Antibody variants against staphostatin B

This site on staphostatin B, from Staphylococcus aureus, posed a problem of mixed chemistry. Nonpolar side chains on its strands and a helix lay among acidic and basic groups, so an antibody Fv had to cover greasy surface while leaving charges paired or solvated.

Target sequence: MYQLQFINLVYDTTKLTHLEQTNINLFIGNWSNHQLQKSICIRHGDDTSHNQYHILFIDTAHQRIKFSSIDNEEIIYILDYDDTQHILMQTSSKQGIGTSRPIVYERLV

Starting Fv: VH: EVQLVQSGAEVKKPGESLKISCKGSGYDFAKHNIGWVRQMPGKGLEWMGMITLIASETRYSPSFQGQVTISADKSITTAYLQWSSLKASDTAMYYCARLGFSYLRKYTKPWGQGTLVTVSS VL: DIVMTQTPLSSPVTLGQPASISCRSSQSLDEFDGFTELSWLQQRPGQPPRLLIYKVSNRASGVPDRFSGSGAGTDFTLKISRVEAEDVGVYYCMQEVGELYTFGGGTKVEIK

Structure prediction before any mutation:
């Protein structure tokens, strides 16, 4: 039985560089970890979307984005794009206490 | 196996042009950044800049802006560093390095073997 | 620009004894969530640099456990618990904050 998390990323596209937009696009899609039976669905969102997450930082040097849910801004989500077409998700807090181990997700086709 | 293989050593005269290469293999080349690093004889490492292959955009260290051109050809998985007019002070070892994340390969950041460029009159 | 200052410039060490290398940044490298993109590189004589430590304290693949990193803010340390002959070389810290990377000046480790 899979736990599915919807992540609708909310940001102002008119204020992003082309590189920042392409960095976000690395993560858009459906992803799963079969061992943990977890899936995430990452989409472009807006202020009418359910499950809104606000982008806090786009790290173009590391192919990484950081974001938080509008429902709990104390949890920072970190996504990294791996060189084998996987992504990794970690969580942390604003003070950096309690950073989780990465969960590795592969893209669903 | 992730590899960055650079072009061979070059001996040039001041004022000549040069383009050296860095060929990547064994990973998703088009999705990761390639950086260039200079090491002058007997000196430390200097960051020159990078190319973001996913967007084909470059970023230069201020010291190197306008001094070199960084480029890439994704179809042959190759990044380039080039000079339009070499100076004797360009004599150095030049490294390419992949900056991408690789948790599954335990965070290796592969470096090329280096290209020695000698500029003398 | 973030300036990275390493000390000492040279560290002659008796075989089997510890070595400690310091790196100081001109401004905090800590991100708002506690991530700190500070790496340590090893360059053996005649070889390209290789990654030793990433994100302050994490050893890269194939790096022996005698290497450890620590630090936060502006102060970072690389330690070698028992220096071996193969550890001879120059060690660099590197900050990867944003799109502007910089290196420390290097610390030469050698057997005396």
């Amino acid at each position: 039985m899979y736990q599915l998390q919807f992540i609708n990323l909310v940001y102002d596209t008119t204020k992003l560089t082309h590189l920042e937009q392409t960095n976000i696009n690395l993560f858009i899609g459906n992803w799963s970890n079969h061992q943990l039976q977890k899936s995430i669905c990452i989409r472009h969102g807006d202020d009418t979307s359910h499950n809104q997450y606000h982008i806090l930082f786009i790290d173009t040097a590391h192919q990484r984005i950081k974001f938080s849910s509008i429902d709990n801004e104390e949890i920072i989500y970190i996504l990294d794009y791996d060189d084998t077409q996987h992504i990794l998700m970690q969580t942390s807090s604003k003070q950096g206490i309690g950073t989780s181990r990465p969960i590795v997700y592969e893209r669903l086709v | 196996e992730v590899q960055l293989v650079q072009s061979g050593a070059e001996v040039k005269k001041p004022g000549e042009s040069l383009k050296i290469s860095c060929k990547g293999s064994g990973y998703d080349f088009a999705k990761h950044n390639i950086g260039w690093v200079r090491q002058m004889p007997g000196k430390g490492l200097e960051w020159m800049g990078m190319i973001t292959l996913i967007a084909s955009e470059t970023r230069y260290s201020p010291s190197f802006q306008g001094q070199v051109t960084i480029s890439a050809d994704k179809s042959i998985t190759t990044a380039y560093l080039q000079w339009s007019s070499l100076k004797a002070s360009d004599t150095a070892m030049y490294y390419c390095a992949r900056l991408g994340f690789s948790y599954l390969r335990k965070y290796t950041k592969p470096w090329g073997q280096g290209t020695l460029v000698t500029v003398s009159s | 620009d973030i300036v990275m200052t390493q000390t000492p410039l040279s560290s002659p060490v008796t075989l089997g004894q510890p070595a400690s290398i310091s790196c100081r940044s001109s401004q905090s490298l800590d991100e708002f969530d506690g991530f700190t993109e500070l790496s340590w590189l090893q360059q053996r004589p005649g070889q390209p640099p290789r990654l030793l430590i990433y994100k302050v304290s994490n050893r890269a693949s194939g790096v022996p456990d005698r290497f450890s990193g620590s630090g936060a803010g502006t102060d970072f340390t690389l330690k070698i618990s028992r220096v071996e002959a193969e550890d001879v070389g120059v060690y660099y810290c590197m900050q990867e904050v944003g799109e502007l990377y910089t290196f420390g000046g290097g610390t030469k480790v050698e057997i005396k």

All structures and effects described here came from computation rather than experiment. Numbering is sequential along each chain. Binder residues are marked HC (heavy chain) or LC (light chain), and unmarked residues belong to the target.

At the start, HC CDR2 lay against helical L19, T22 and L26, HC CDR1 touched T60, A61 and Y81, and HC CDR3 reached D82, D83 and L88. LC CDR1 covered the patch around F57 and paired acids with R64 and K66. Each trial altered the working design, the best variant up to that point.

1. HC K31W, HC H32K and LC Y101F together left predicted affinity about the same and were not kept. The tryptophan retained the old lysine's contact with Y81 and added L26 and T84. HC K32 left D83 for hydrogen bonds to the Y81 and D82 backbone, and LC F101 touched H62 as well as A61. Hydrogen bonds lost by HC D28 and HC N33 may have offset these gains.

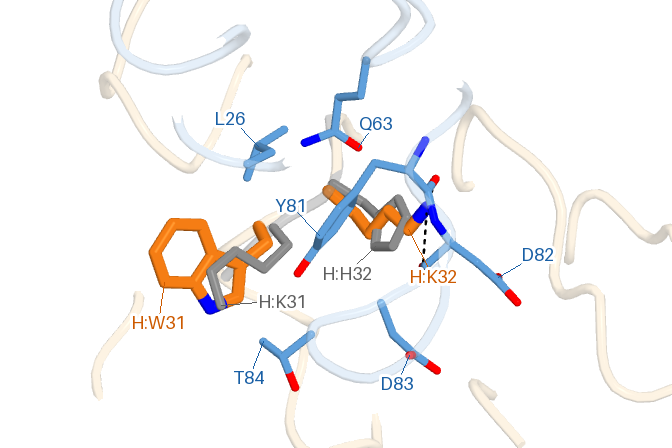
HC K31W and HC H32K are shown with old side chains gray, new ones orange, and target residues, including L26, Y81 and D82, blue. These views use one predicted model apiece and draw its polar contacts as dashes; the description keeps to bonds found in a majority of the models.

2. HC S102H gave a poorer predicted binder. Serine had hydrogen-bonded to D83, whereas histidine lay against D80, Y81, D82 and L88 and bonded to the Y81 backbone. The small hydroxyl may have suited this acidic stretch better than a bulky ring.

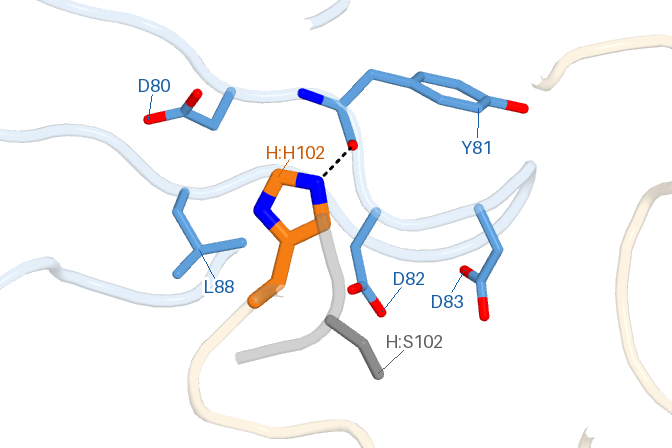
HC S102H is shown with D80, Y81, D82, D83 and L88.

3. HC R105G made little difference to predicted affinity and was set aside. Glycine gave up the arginine's salt bridge to D83 and its contact with T84. That ion pair apparently contributed little on balance, as often happens when water competes for the charges.

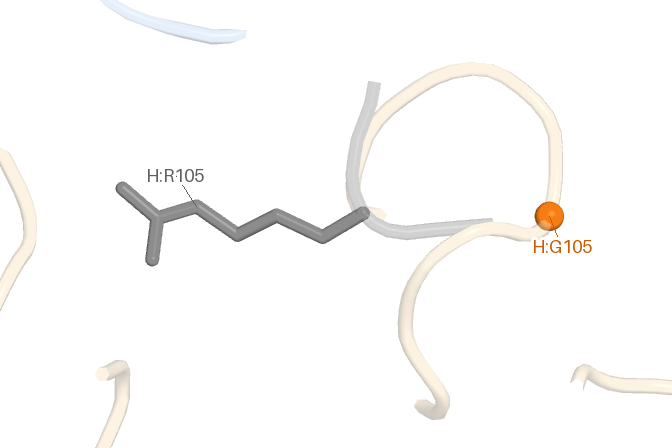
HC R105G is shown with the old binder laid onto the new pose.

4. With HC H32Q, predicted affinity decreased. Histidine had rested on D83, but glutamine only grazed Q63, Y81 and D82, and neighbouring HC N33 lost its hydrogen bond to Q63. A flexible amide perhaps settled less well here than the ring.

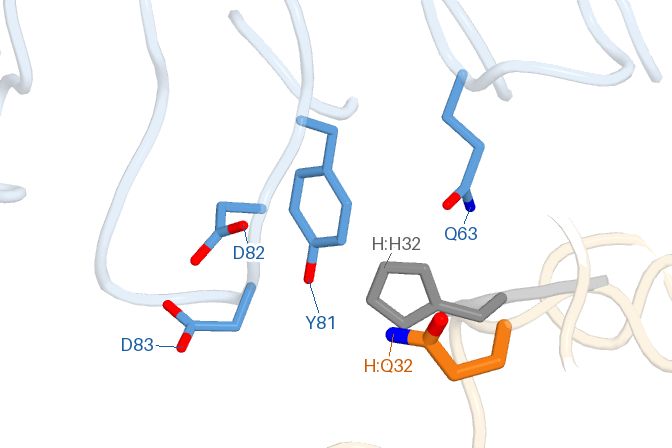
HC H32Q appears beside Q63, Y81, D82 and D83.

5. HC R105K produced a comparable predicted binder, and arginine stayed. Lysine still touched D83, but without the salt bridge or the T84 contact. Like glycine, it suggested that little depended on this side chain.

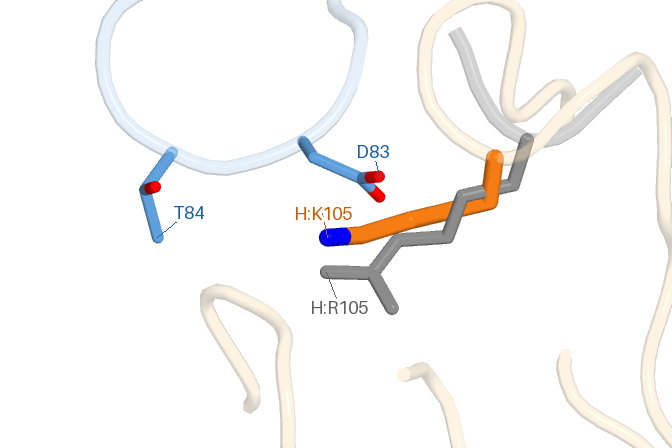
HC R105K is drawn with D83 and T84.

6. LC F32V was predicted to diminish binding sharply. Phenylalanine had nestled against L56, F57, K66 and I76, a largely nonpolar patch that a short, branched valine probably could not span. The variant could not be placed reliably on the target, so its contacts were unknown.

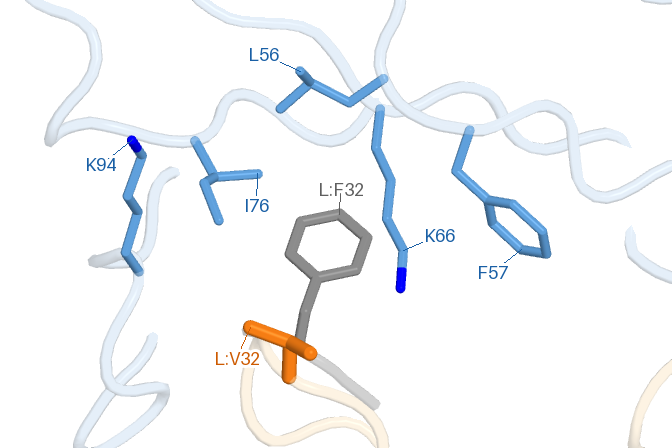
LC F32V is shown with L56, F57, K66 and I76.

7. LC Y101V was probably a poorer predicted binder and was dropped. Tyrosine had leaned on A61, while valine made no consistent contact with the target. Reaching this loop may have required the length of an aromatic side chain.

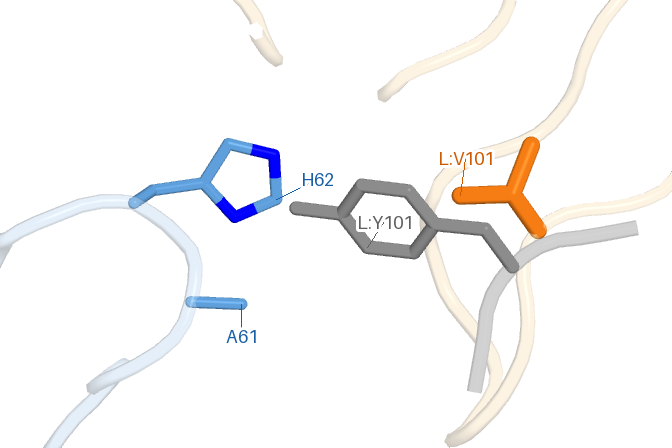
LC Y101V appears with A61 and H62.

8. After HC E57W, predicted affinity decreased greatly. Glutamate had lain against L19, and no dependable complex emerged with tryptophan. A leucine neighbour might seem to invite a hydrophobe, but the indole may have been too large beside the helix.

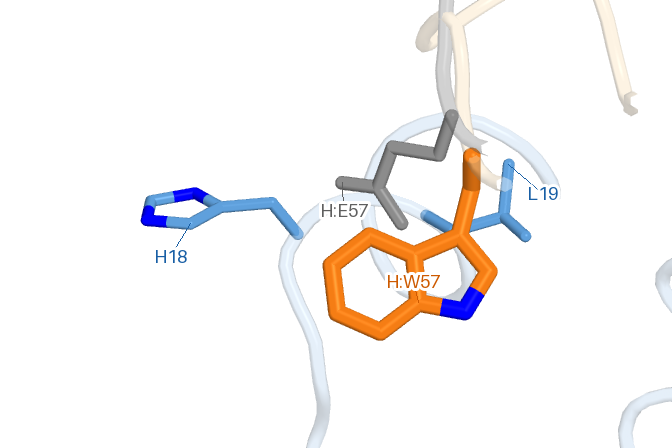
HC E57W is drawn with H18 and L19.

9. HC T52M was predicted to boost binding and entered the working design. Threonine had touched only L19, whereas methionine stretched between that helical residue and T60 in the nearby loop. This packing may have helped, but HC CDR1 contacts also shifted, so length alone need not have been the cause.

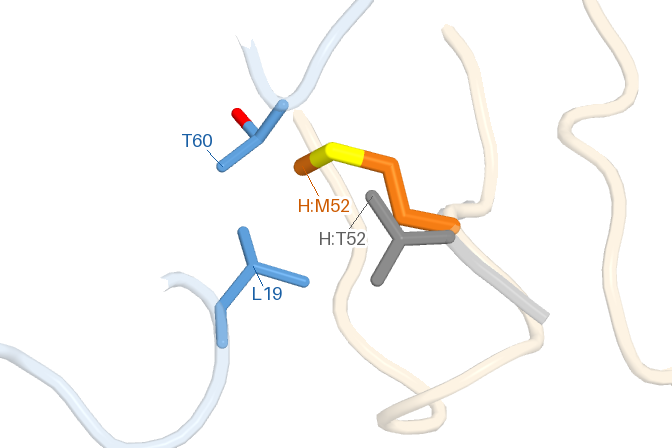
HC T52M is shown with L19 and T60.

10. With HC M52F, HC F101Y and HC K109R, predicted affinity increased, and all three swaps were carried forward. HC F52 kept methionine's contacts with L19 and T60 and added A61. HC Y101 only brushed H62 and D82, much as its predecessor had, and HC position 109 made no lasting contact either way. The added packing was a plausible contributor, but no swap was isolated.

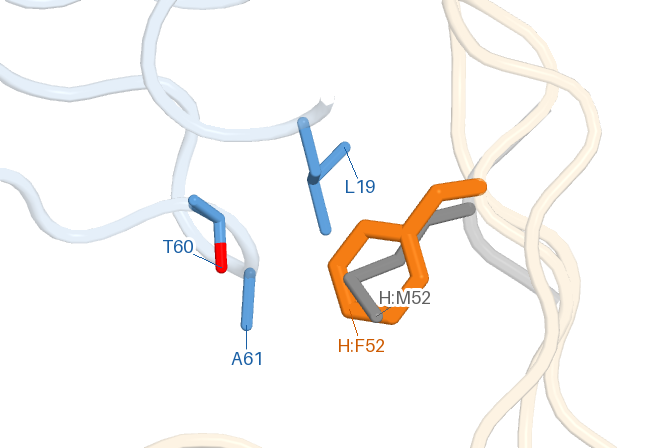
HC M52F appears with L19, T60 and A61.

11. HC Y103H, LC G34S and LC E99L made a far poorer predicted binder. Histidine preserved tyrosine's backbone hydrogen bond to D82 and its contact with L88, but lost P102 and V104. Leucine could not replace the glutamate's hydrogen bond to T60, while serine pressed closer to G96. Either loss could have mattered, and the costs could not be separated.

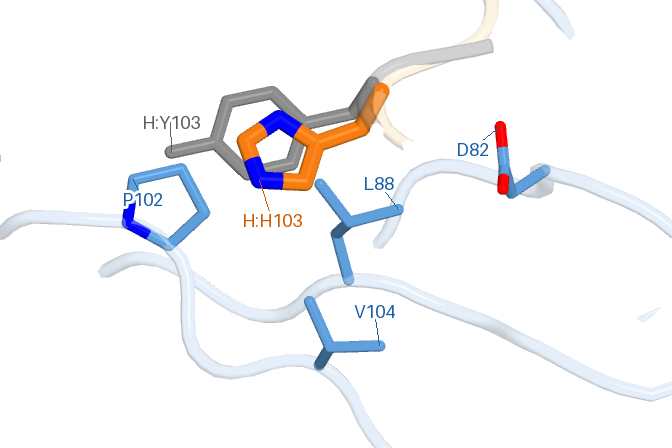
HC Y103H is drawn with D82, L88, P102 and V104.

12. LC Y101F, now alone, gave a better predicted binder and joined the working design. Both rings rested on A61, so the contacts did not explain the gain. Removing the hydroxyl may have spared the cost of partly burying a polar group, while preserving the reach that valine lacked.

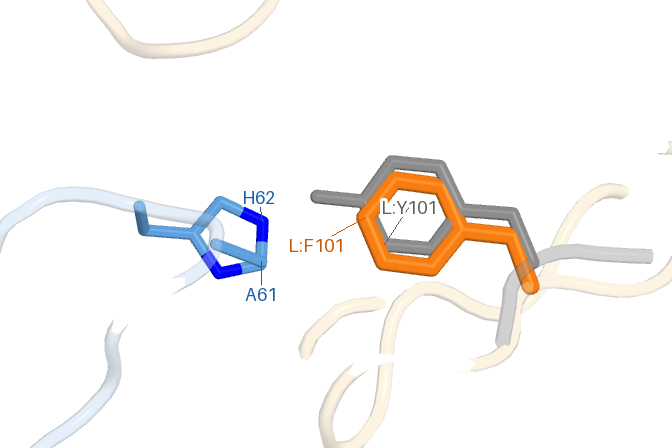
LC Y101F is shown with A61 and H62.

13. HC F52V decreased predicted affinity steeply. Valine held on to L19 but lost T60, and elsewhere HC Y103 lost its backbone hydrogen bond to D82. The branched side chain may have changed how the heavy chain sat on the target.

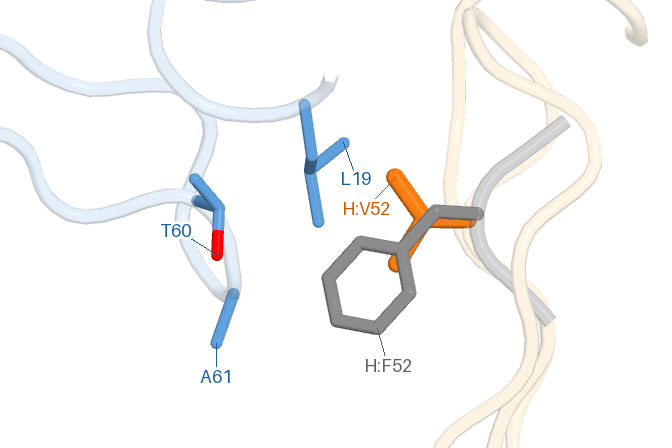
HC F52V appears with L19, T60 and A61.

14. HC F52S left predicted affinity roughly unchanged, and phenylalanine stayed. Serine lost T60 and scarcely reached L19. Meanwhile HC E57 met H18, HC R59 met L19, and HC Y103 left its nonpolar patch. Neighbours may have compensated, but the contacts did not clearly explain why serine fared so much better than valine.

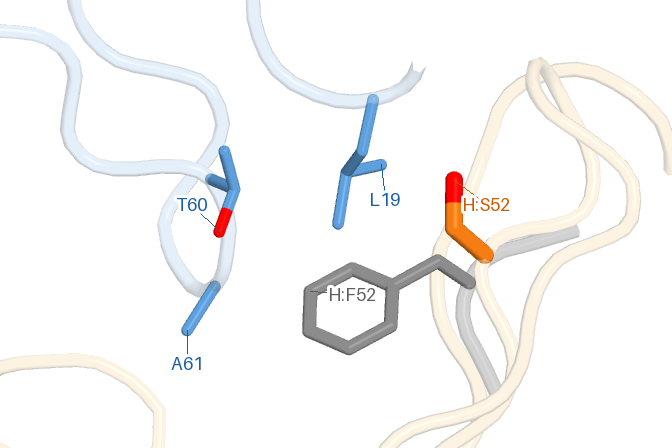
HC F52S is drawn with L19, T60 and A61.

15. HC A55F was predicted to diminish binding greatly. Alanine had touched L19, and the ring spread onto H18 and T22 as well, but HC H32 came away from Y81 and HC M50 from A61. Extra bulk against the helix probably disturbed the fit elsewhere.

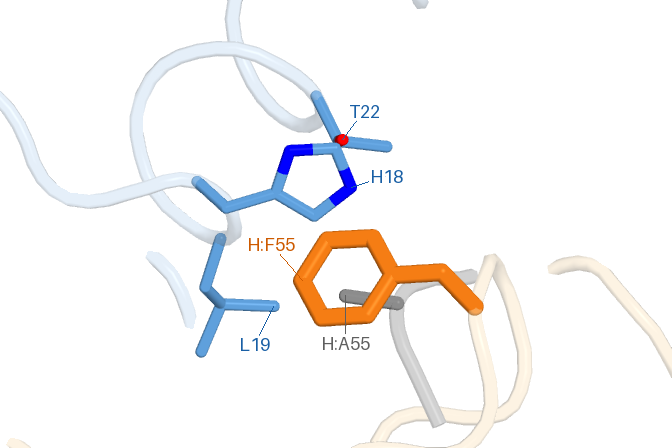
HC A55F is shown with H18, L19 and T22.

16. Combining HC H32F, HC N33S and HC Y101S decreased predicted affinity. HC F32 added D82 and D83 to histidine's Y81 contact, and HC S101 traded packing against H62 for a hydrogen bond to D82. HC S33 lost the asparagine's hydrogen bonds to the T60 and A61 backbone, a plausible cost that was not tested alone.

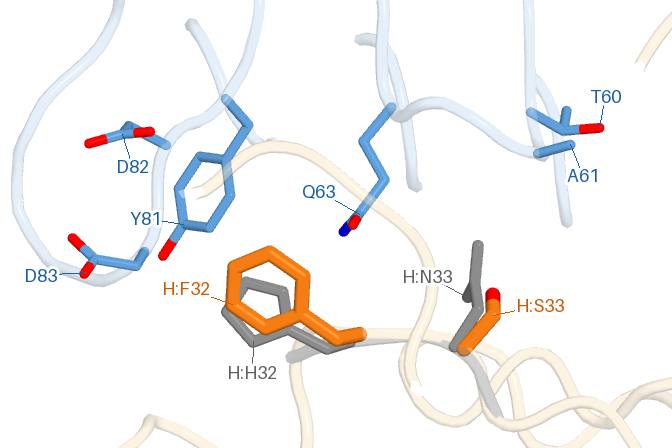
HC H32F and HC N33S appear with T60, A61, Y81, D82 and D83.

17. LC F32E yielded a poorer predicted binder. Glutamate abandoned the ring's seat on L56, F57, K66 and I76 and merely skimmed K94 and G96. Despite the nearby lysines, a carboxylate seemed no substitute for aromatic packing.

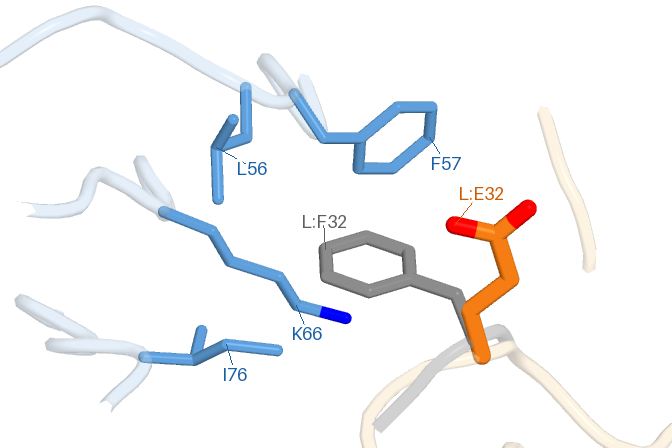
LC F32E is drawn with L56, F57, K66 and I76.

18. With HC H32L, HC I54A and LC K55D, predicted affinity stayed about level, and none was kept. Aspartate turned a like-charge approach to R64 into a salt bridge. However, leucine lost histidine's Y81 contact, and alanine gave up most of isoleucine's hold on T22, N23 and L26. Better charge pairing and poorer packing may have cancelled.

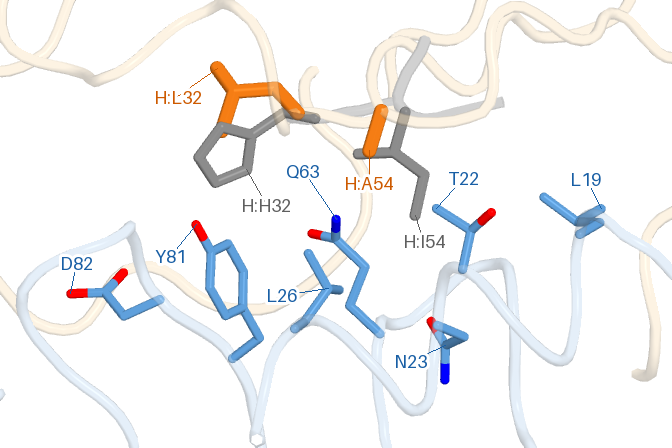
HC I54A and HC H32L are shown with T22, N23, L26, Q63 and Y81.

19. HC H32F alone was predicted to leave binding much the same and was not adopted. The ring kept Y81 and added Q63 and D83, while HC K31 lost its backbone hydrogen bond to Q63. This suggested that the decrease in trial 16 involved one or both serines.

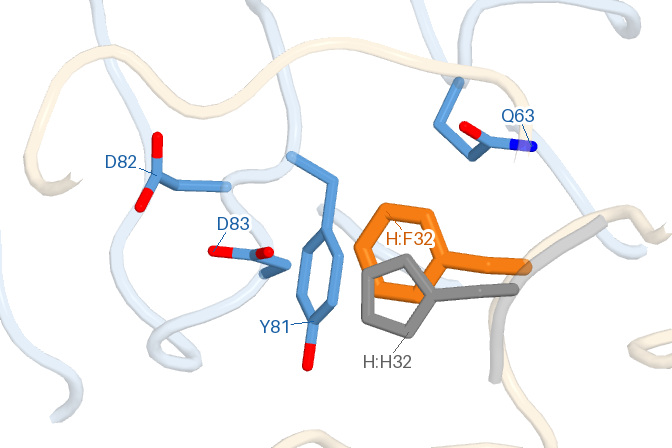
HC H32F appears with Q63, Y81, D82 and D83.

The best design overall was the one from trial 12, a far better predicted binder than the start, with a confidently modelled interface. It carried HC T52F, HC F101Y, HC K109R and LC Y101F.

Final Fv: VH: EVQLVQSGAEVKKPGESLKISCKGSGYDFAKHNIGWVRQMPGKGLEWMGMIFLIASETRYSPSFQGQVTISADKSITTAYLQWSSLKASDTAMYYCARLGYSYLRKYTRPWGQGTLVTVSS VL: DIVMTQTPLSSPVTLGQPASISCRSSQSLDEFDGFTELSWLQQRPGQPPRLLIYKVSNRASGVPDRFSGSGAGTDFTLKISRVEAEDVGVYYCMQEVGELFTFGGGTKVEIK

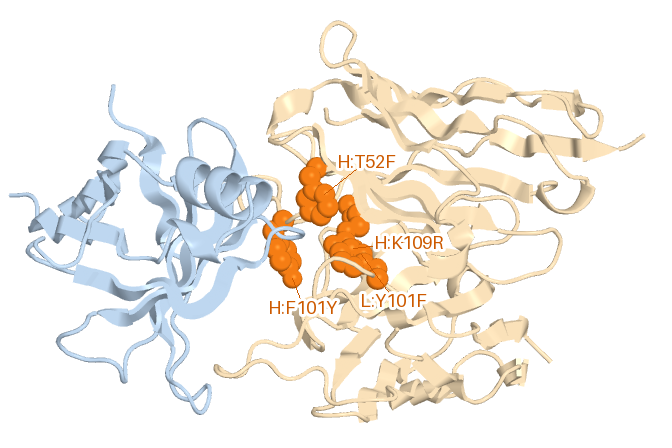
The whole final complex shows the target in pale blue, the binder in pale orange, and side chains that differ from the start as orange spheres.

The predictions favored aromatic rings on the target's nonpolar patches. The clearest cases were LC F32 against L56, F57 and I76, and LC F101, without a hydroxyl, against A61. HC Y103 over L88, P102 and V104 had less direct support. At HC position 52, methionine or phenylalanine spanning L19 and T60 did well and valine badly, although serine's tolerance ruled out a simple size rule.

Around these rings, the favored design kept HC N33 bonded to the T60 and A61 backbone, LC E99 bonded to T60, and LC acids paired with R64 and K66, though none was tested singly. HC position 105 was permissive, and HC position 32 accepted phenylalanine better than glutamine. The predictions disfavored shrinking the LC rings, putting an acid at LC position 32, and placing bulky rings at HC positions 55, 57 or 102, even where the larger residue touched more of the target.